# Antibody design against an Amycolatopsis carrier domain-containing protein

Target, a carrier domain-containing protein from Amycolatopsis (possibly a single domain of it): MRDFEIHALIKQLLLADNASVAELEVDGATSLATGGLELTSLELIRLLVGLEESLDIELDDEMIMNSHFGTVDDVVELVGRGLANSGRELSTTSSS

Starting antibody Fv, numbered sequentially along each chain: VH: QVQLQQSGTELMRPGASVKISCKAFGYTFTNFLINWMKQRPGQGLDWIGYIVPEYGKATNNRKFKGKATLTVDRSSSTAYMELSSLTSEDSAVYYCARNREGEIELEYWGQGTLVTVSA VL: DIVLTQSPTYLAVSLGQRATISCRASESLDGGFGSFLHWYQQKPGQPPKLLIYRASNLQSGIPARFSGSGSRTDFTLTINPVETDDVATYYCQQMGILTGTFGSGTKLEIK

Computed backbone of the complex, before any changes:
């Protein structure tokens, strides 16, 4: 699993809902809330569903319920657990 | 004038499946969620789940996974809920509801659909 | 899972007096992404109607005699003064990004 690939996907998905994200640096420490991305609850739901769709994974309800959703890294951790549950990893060189 | 119109009363037999509809009016359908709730006669409310119409992806309360399947038809601005393997425990009024703009609290509700499952 | 405990189950209040309904959450509702408490009114044969969102915000079109307060685990709906139109069942709801837990309800009657 590569964090920078997930960061790029997160930025791409957020750009679809909010063009102002293009002006922001999105890294793991970036806040999802005030002082950072300033996501609404609906935007967070759309981000999580967009990640499930883009990666063809299922995010565990319990993992989501237990997340604080403070920073981009919190989303990365959740995606990593979703990938692990599916037996899959992101790779830029595609293995098969 | 946001409005959700639900399909009519369903009289069903045990073991059957039923699909009820919730047609949305007066707003951009894909910008909001559609939630579903169950209320048995004289009882409180159970949250079934919601669907994100843009992606056609549902999030279900674990209690209803395998029981309720949520779908949408974006072209008709209509949400559906299918209840499978009906039992008397499924006899209830079912509501659809739309969230408040930008947030998730349930601002607009459909009129409800009564489902009755009789032996 | 979050459990919401409403009290009382039944409440009888004289016309023109104050009604107070409590909702207690089994976990703190921190006010983060969609982790808020809301209040609904339901009359027989009707869908619920949103009264108060995010503990204390009055929904558009709802009379100012309805108010909400509280934080974390302890929340209150207040109706002052109670009018005949307020005879209904009241529900609190925790709504998060994956949850929508409702309380068991409080039935308000005029005594």
């Amino acid at each position: 699993m590569r964090d920078f690939e997930i960061h790029a996907l997160i930025k791409q998905l957020l750009l679809a809902d909010n063009a102002s994200v293009a002006e922001l640096e999105v890294d793991g420490a970036t806040s999802l809330a005030t002082g950072g991305l300033e996501l609404t609850s609906l935007e967070l739901i759309r981000l999580l569903v967009g990640l499930e769709e883009s990666l063809d994974i299922e995010l565990d309800d319990e993992m989501i319920m237990n997340s604080h959703f403070g920073t981009v890294d919190d989303v990365v951790e959740l995606v990593g657990r979703g990938l692990a549950n599916s037996g899959r990893e992101l790779s830029t060189t595609s293995s098969s | 004038q946001v409005q959700l119109q639900q399909s009519g009363t369903e009289l069903m037999r045990p073991g059957a499946s039923v699909k009820i509809s919730c047609k949305a009016f007066g707003y951009t359908f894909t910008n909001f969620l559609i939630n579903w709730m169950k209320q048995r006669p004289g009882q409180g409310l159970d949250w079934i789940g919601y669907i994100v119409p843009e992606y056609g992806k549902a999030t279900n309360n674990r209690k209803f996974k395998g029981k309720a399947t949520l779908t949408v038809d974006r072209s008709s601005s209509t949400a559906y809920m299918e209840l499978s393997s009906l039992t008397s425990e499924d006899s209830a009024v079912y509501y659809c509801a739309r969230n408040r703009e930008g947030e998730i609290e349930l601002e607009y509700w459909g009129q409800g659909t009564l489902v009755t499952v009789s032996a | 899972d979050i459990v919401l405990t409403q009290s009382p189950t039944y409440l009888a209040v004289s016309l023109g007096q104050r009604a107070t309904i409590s909702c207690r959450a089994s976990e703190s509702l921190d006010g983060g992404f969609g982790s808020f408490l809301h209040w609904y009114q339901q009359k027989p044969g009707q869908p619920p109607k949103l009264l108060i969102y995010r503990a204390s915000n009055l929904q558009s079109g709802i009379p100012a005699r309805f108010s909400g307060s509280g934080s974390r685990t302890d929340f209150t709906l207040t109706i002052n003064p109670v009018e005949t139109d307020d005879v209904a069942t009241y529900y609190c709801q925790q709504m998060g990004i994956l949850t929508g837990t409702f309380g068991s309800g409080t039935k308000l009657e005029i005594k």

Nothing here was measured: the structures were predicted, and every binding outcome was inferred from them.

## Trial 1: heavy-chain V52Y + light-chain T99P

With heavy-chain V52Y (CDR-H2) + light-chain T99P (CDR-L3), the design came out behind the starting antibody in the prediction. Heavy-chain Tyr52 kept the valine's contact with target Val49 and added a hydrogen bond to target Arg46, while light-chain Pro99 lost the threonine's contact with target Met65.

The pose also shifted. Heavy-chain Gly102 gained a backbone hydrogen bond with target Leu42, but heavy-chain Thr30 lost its bond to target Arg46, and light-chain Ile97 left target Ile45. Either the larger ring or the rigid proline could have displaced the antibody. Neither mutation was kept.

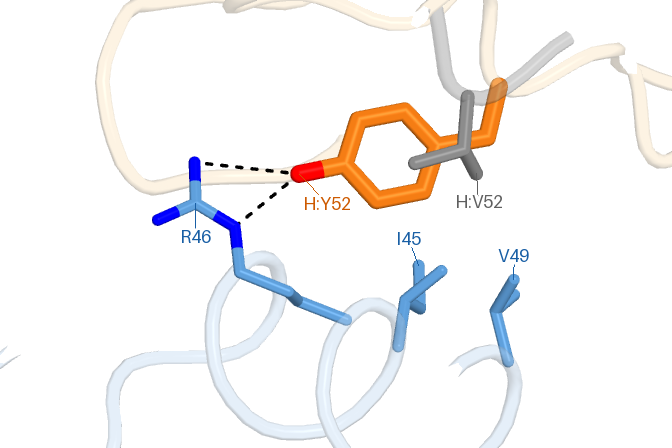
Heavy-chain V52Y near target Ile45, Arg46 and Val49, with the old side chain in gray, the new one in orange and the target's residues in blue. In every panel, a dashed line is a polar contact in that particular model; the description keeps to bonds found in a majority of the models.

## Trial 2: light-chain G32D

Light-chain G32D, in CDR-L1, gave a predicted gain. Neither glycine nor aspartate made a stable contact with the target, so the contacts did not explain it. Replacing a flexible glycine may have steadied the loop carrying light-chain Phe33, which lay against a largely hydrophobic target patch. This became the best design so far.

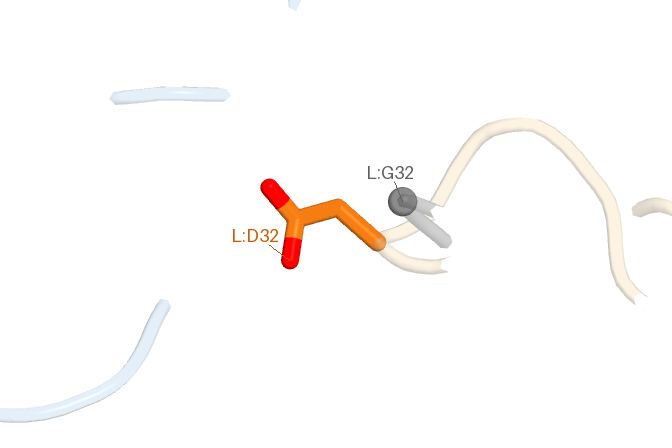
Light-chain G32D, with no target residue close enough to be drawn.

## Trial 3: heavy-chain L33Y + I104M

Heavy-chain L33Y (CDR-H1) + I104M (CDR-H3) produced a large predicted loss. Heavy-chain Leu33 had rested on target Leu42 and Ile45, and heavy-chain Ile104 on target Ser41, all in one helix. The mutant could not be placed on the target with confidence, so its contacts were unknown. Longer side chains may have crowded this helix, although the two effects could not be separated. The pair was dropped.

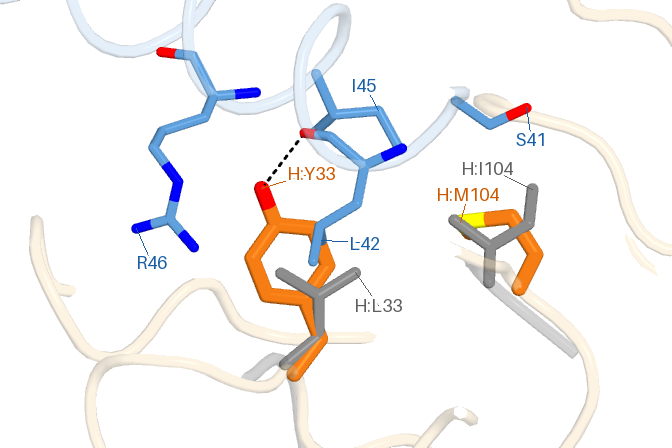
Heavy-chain L33Y + I104M, with target Ser41, Leu42, Ile45 and Arg46.

## Trial 4: heavy-chain E54L + light-chain L98I

The prediction hardly moved with heavy-chain E54L (CDR-H2) + light-chain L98I (CDR-L3). Heavy-chain Glu54 had formed a salt bridge with target Arg46 while sitting close to the like charge of target Asp17. Leucine only grazed the arginine, and removing an attraction together with a repulsion may have cost little overall.

Light-chain Ile98 kept the leucine's contacts with target Asp61 and Ile64 and also reached Met65, while light-chain Ile97 picked up target Phe69. The best design so far stayed as it was.

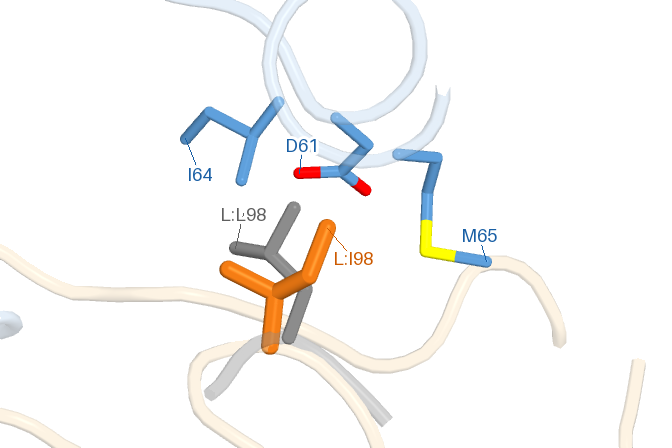
Light-chain L98I, with target Asp61, Ile64 and Met65.

## Trial 5: heavy-chain Y55G + light-chain R54F

The variant carrying heavy-chain Y55G (CDR-H2) + light-chain R54F (CDR-L2) underperformed in silico. Heavy-chain Tyr55 had covered target Val49, Gly50 and Glu53, where the glycine leaves room for a flat ring to lie on the helix. Heavy-chain Gly55 merely brushed target Glu53, and light-chain position 54 had no lasting contact in either form.

New heavy-chain contacts formed with target Thr40, Leu42 and Arg46, but heavy-chain Leu33 left target Ile45 and heavy-chain Glu54 lost its salt bridge. Removing the ring was the likelier cause of the loss, though it was not tested alone. Both mutations were discarded.

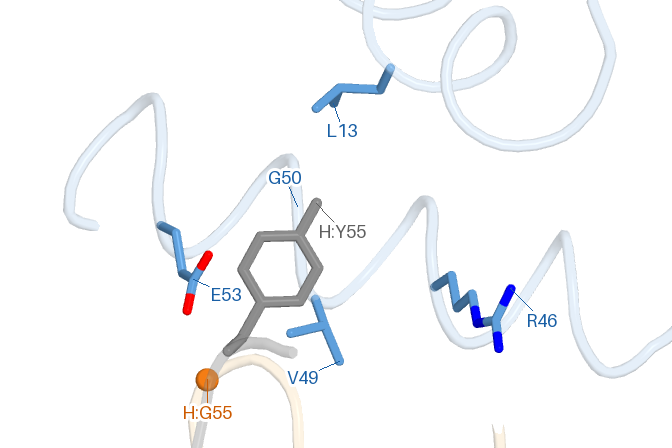
Heavy-chain Y55G, with target Leu13, Arg46, Val49, Gly50 and Glu53.

## Trial 6: heavy-chain I104Y

On its own, heavy-chain I104Y in CDR-H3 made the modelled interface deteriorate sharply. Like the isoleucine, tyrosine contacted target Ser41, and it added a hydrogen bond to that residue's backbone and a contact with target Ile45. Heavy-chain Gly102 and Glu103 also bonded to target Ser41, and light-chain Phe33 reached target Ala33.

These added contacts did not account for such a large loss. One possible reading is that a bulky, polar-tipped ring fitted poorly beside the helix. Isoleucine was retained.

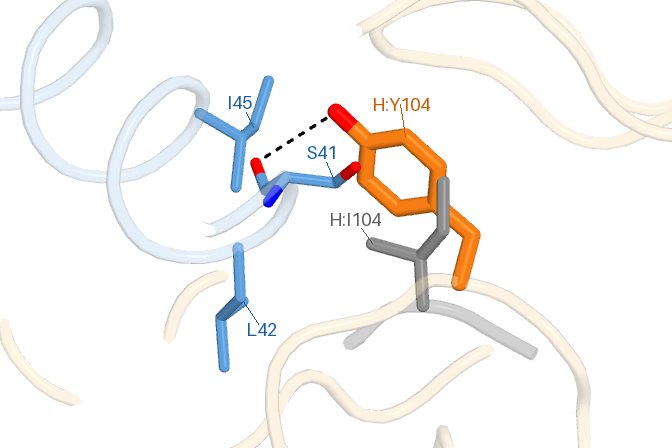
Heavy-chain I104Y, with target Ser41, Leu42 and Ile45.

## Trial 7: heavy-chain N99S + light-chain F33Y

A predicted loss followed heavy-chain N99S (CDR-H3) + light-chain F33Y (CDR-L1). Heavy-chain Ser99 gave up the asparagine's marginal contact with target Leu42. Light-chain Phe33 had sat among target Leu32, Leu39, Leu44 and Phe69. Tyrosine kept the leucines, added target Ala33 and Ser41, and hydrogen-bonded to the backbone of target Leu32 and Leu39, but lost Phe69.

Burying a hydroxyl in this greasy patch may have cost more than its bonds returned, though the heavy-chain mutation could also have contributed. Neither was carried forward.

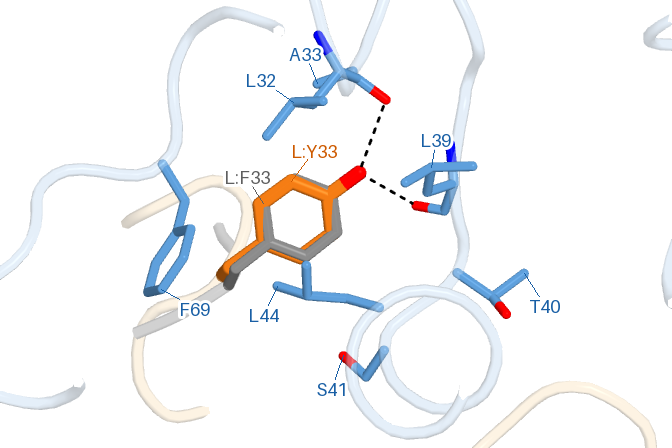
Light-chain F33Y, with target Leu32, Ala33, Leu39, Thr40, Ser41, Leu44 and Phe69.

## Trial 8: heavy-chain L33I + light-chain F33S

Heavy-chain L33I (CDR-H1) + light-chain F33S (CDR-L1) fell behind the best design so far in the prediction. Heavy-chain Ile33 held target Leu42 but lost Ile45. Small, polar light-chain Ser33 kept none of the phenylalanine's contacts with the target's leucine patch.

Light-chain Ile97 gained target Leu48 and Phe69, and heavy-chain Lys57 met target Glu52, apparently without making up the difference. Both mutations removed hydrophobic contact, so either could have mattered, and both were dropped.

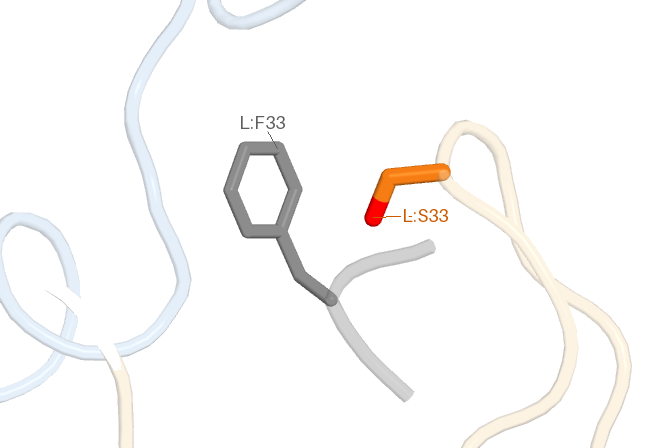
Light-chain F33S, with the old binder laid onto the new pose and no target residue close enough to be drawn.

## Trial 9: heavy-chain N31G

Heavy-chain N31G, in CDR-H1, left the predicted outcome essentially unchanged. Asparagine and glycine both only skimmed target Leu42 and Arg46, suggesting that this side chain contributed little. The mutation was not adopted.

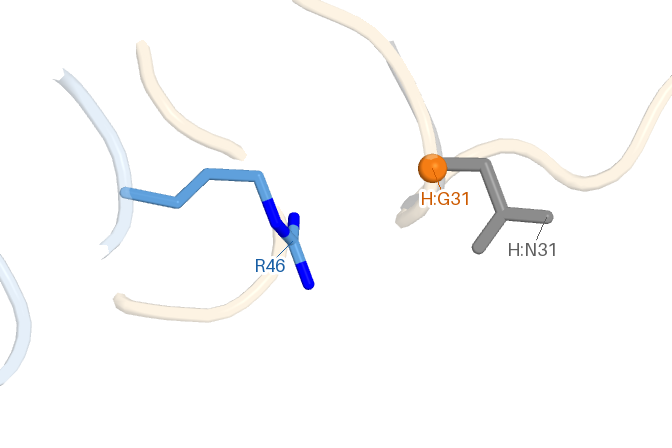
Heavy-chain N31G, with target Arg46.

## Trial 10: light-chain F33L + L98M

Light-chain F33L (CDR-L1) + L98M (CDR-L3) finished about level with the best design so far in silico. Light-chain Leu33 kept target Leu32, Leu39 and Leu44 and lost only Phe69. Light-chain Met98 retained target Asp61 and Ile64 and added Met65.

Both sites seemed to accept another sizeable nonpolar side chain. Taken with the tyrosine and serine variants, this suggested that hydrophobicity mattered more than aromaticity at light-chain position 33. The pair was not kept.

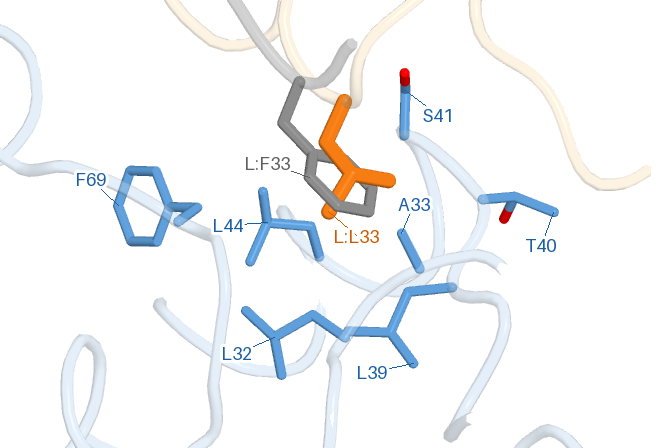
Light-chain F33L, with target Leu32, Ala33, Leu39, Thr40, Ser41, Leu44 and Phe69.

## Trial 11: heavy-chain G102K + light-chain G100S

With heavy-chain G102K (CDR-H3) + light-chain G100S (CDR-L3), the modelled interface improved. Heavy-chain Lys102 preserved the glycine's backbone hydrogen bond to target Thr40 and now also lay against that loop residue. Light-chain position 100 stayed out of steady contact. Heavy-chain Ile104 gained target Leu42, while the salt bridge between heavy-chain framework Lys65 and target Asp61 disappeared.

The added packing may have helped, as may reduced flexibility in two loops that each lost a glycine. Neither mutation could be credited alone, and both entered the best design so far.

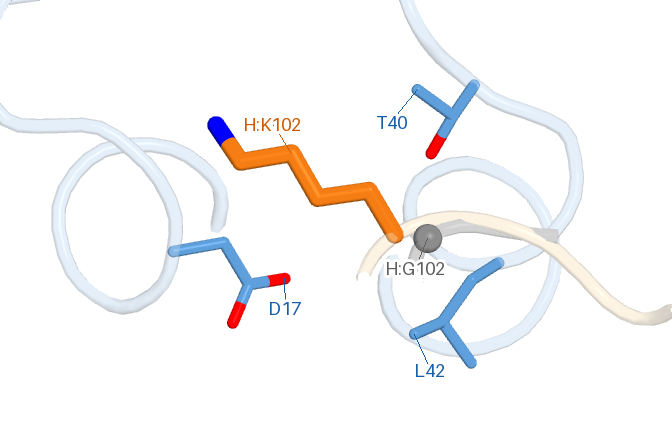
Heavy-chain G102K, with target Asp17, Thr40 and Leu42.

## Trial 12: heavy-chain E54K + L106P

The design with heavy-chain E54K (CDR-H2) + L106P (CDR-H3) outperformed the best design so far in silico. At heavy-chain position 54, a salt bridge with target Arg46 gave way to a like-charge approach, which would normally be unfavorable. Heavy-chain position 106 made no consistent contact as leucine or proline.

The contacts therefore left the gain unexplained. Lysine might have suited the nearby target Asp17, or proline might have stiffened CDR-H3. As in trial 4, the salt bridge appeared dispensable. Both mutations were carried forward.

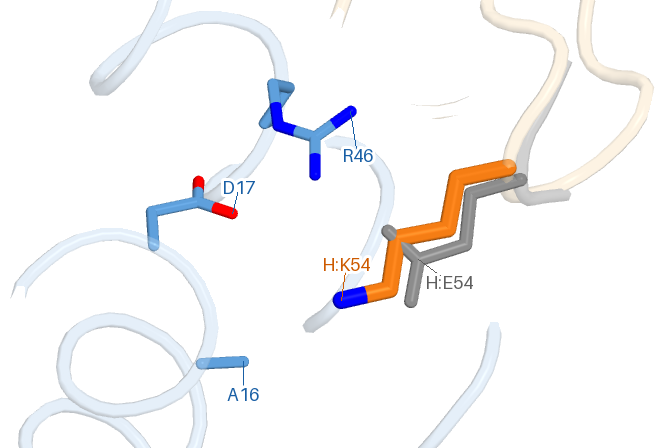
Heavy-chain E54K, with target Ala16, Asp17 and Arg46.

## Trial 13: heavy-chain Y55D + I104V

Heavy-chain Y55D (CDR-H2) + I104V (CDR-H3) came out behind in the prediction. Heavy-chain Asp55 kept target Val49 but lost the ring's cover of Gly50 and Glu53, and brought a negative charge close to that glutamate. The shorter heavy-chain Val104 kept target Ser41 but lost Leu42.

Heavy-chain Leu33 also left target Ile45, while new heavy-chain hydrogen bonds formed to target Ser41, Leu42 and Arg46. Lost packing and charge repulsion probably outweighed those bonds, with each mutation's share unknown. The pair was rejected.

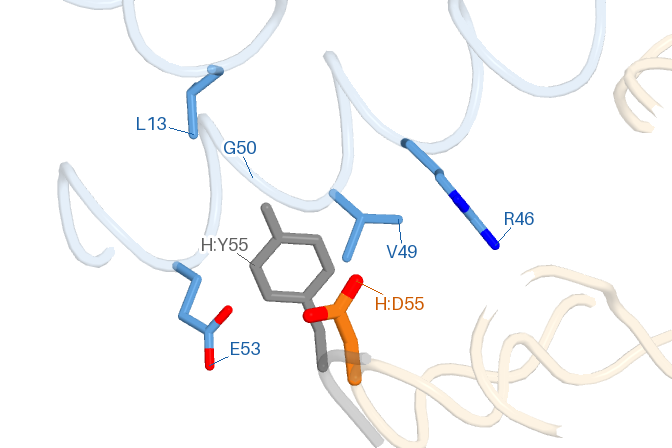
Heavy-chain Y55D, with target Leu13, Arg46, Val49, Gly50 and Glu53.

## Trial 14: heavy-chain N31R + light-chain D32S

Little changed in silico with heavy-chain N31R (CDR-H1) + light-chain D32S (CDR-L1). Heavy-chain Arg31 remained at the fringe of target Leu42 and Arg46, and grazed Asp17 without a salt bridge. Light-chain Ser32 lost the faint contact that the aspartate had by then made with target Ser41. Elsewhere, the heavy chain gained contacts with target Leu42, Ile45 and Val49, while light-chain Phe33 lost target Leu32.

The result hinted that the gain in trial 2 had not depended on a negative charge. Neither mutation was adopted.

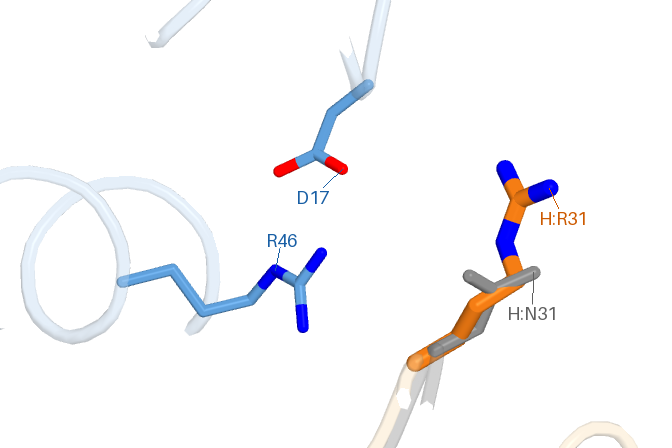
Heavy-chain N31R, with target Asp17 and Arg46.

## Trial 15: heavy-chain N31W + light-chain I97W

Heavy-chain N31W (CDR-H1) + light-chain I97W (CDR-L3) gave neither a clear predicted gain nor a loss. Even tryptophan at heavy-chain position 31 only brushed target Leu42 and Arg46. Light-chain Trp97 kept the isoleucine's contact with target Ile45, added Leu44 and Phe69, and hydrogen-bonded to target Ser41.

Other changes included a salt bridge from heavy-chain Lys54 to target Asp17 and a move of light-chain Phe33 from target Leu32 to Ile64. Heavy-chain Leu33 and Ile104 lost target Ile45 and Leu42, respectively. The larger ring seemed to trade existing packing for new packing, and the pair was not kept.

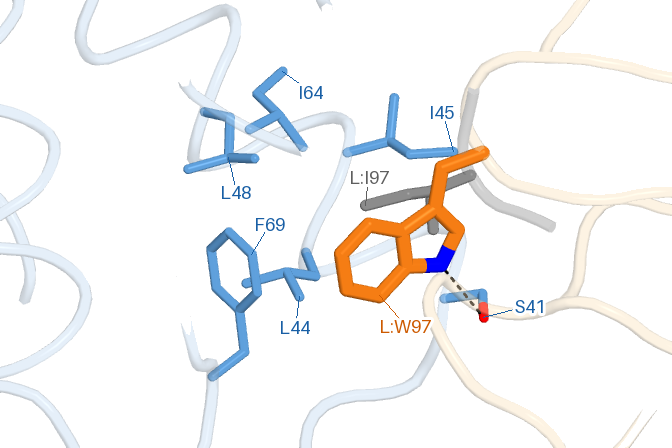
Light-chain I97W, with target Ser41, Leu44, Ile45, Leu48, Ile64 and Phe69.

## Final design

The best design overall came from trial 12 and carried heavy-chain E54K + G102K + L106P and light-chain G32D + G100S. It came out far ahead of the start in the prediction, with a confidently modelled interface.

Final sequence: VH: QVQLQQSGTELMRPGASVKISCKAFGYTFTNFLINWMKQRPGQGLDWIGYIVPKYGKATNNRKFKGKATLTVDRSSSTAYMELSSLTSEDSAVYYCARNREKEIEPEYWGQGTLVTVSA VL: DIVLTQSPTYLAVSLGQRATISCRASESLDGDFGSFLHWYQQKPGQPPKLLIYRASNLQSGIPARFSGSGSRTDFTLTINPVETDDVATYYCQQMGILTSTFGSGTKLEIK

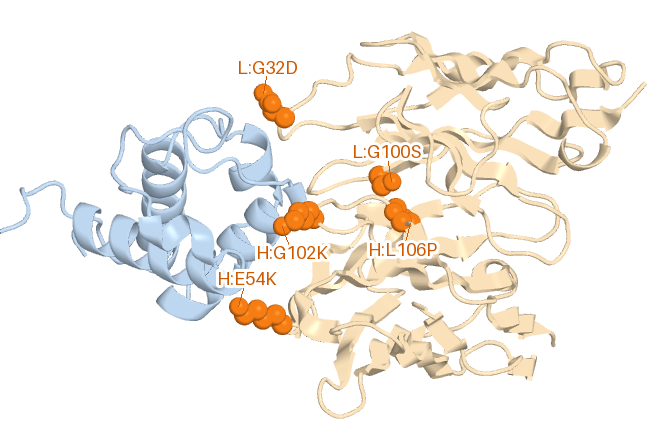
The whole final complex, with the target in pale blue, the binder in pale orange and the side chains that differ from the start as orange spheres.

## What the predictions favor against this target

The predictions favored close, mostly hydrophobic cover of the target helix from Ser41 to Glu53. Heavy-chain Leu33, Tyr50 and Ile104 together covered target Ser41, Leu42 and Ile45, and heavy-chain Tyr55 lay over target Val49, Gly50 and Glu53. Heavy-chain Thr30 and Lys102 supplied backbone hydrogen bonds to target Arg46 and Thr40, and heavy-chain Lys57 paired with target Glu52. Leucine at heavy-chain position 33, isoleucine at 104 and tyrosine at 55 were preferred, since every variant replacing them fell behind, although only I104Y was tested alone.

On the light chain, the target's leucine patch favored phenylalanine or leucine at position 33. Position 97 accepted isoleucine or tryptophan against target Ile45, and position 98 accepted leucine, isoleucine or methionine near target Ile64. Heavy-chain position 31 was tolerant, and the predicted gains came from variants that altered loop residues, often glycines, while sparing the main hydrophobic contacts.

The predictions argued against a bulky ring at heavy-chain position 104 and, less firmly, against polar residues at light-chain position 33 or an acid facing target Glu53. Extra hydrogen bonds were a poor guide, as they appeared in several designs that underperformed in silico.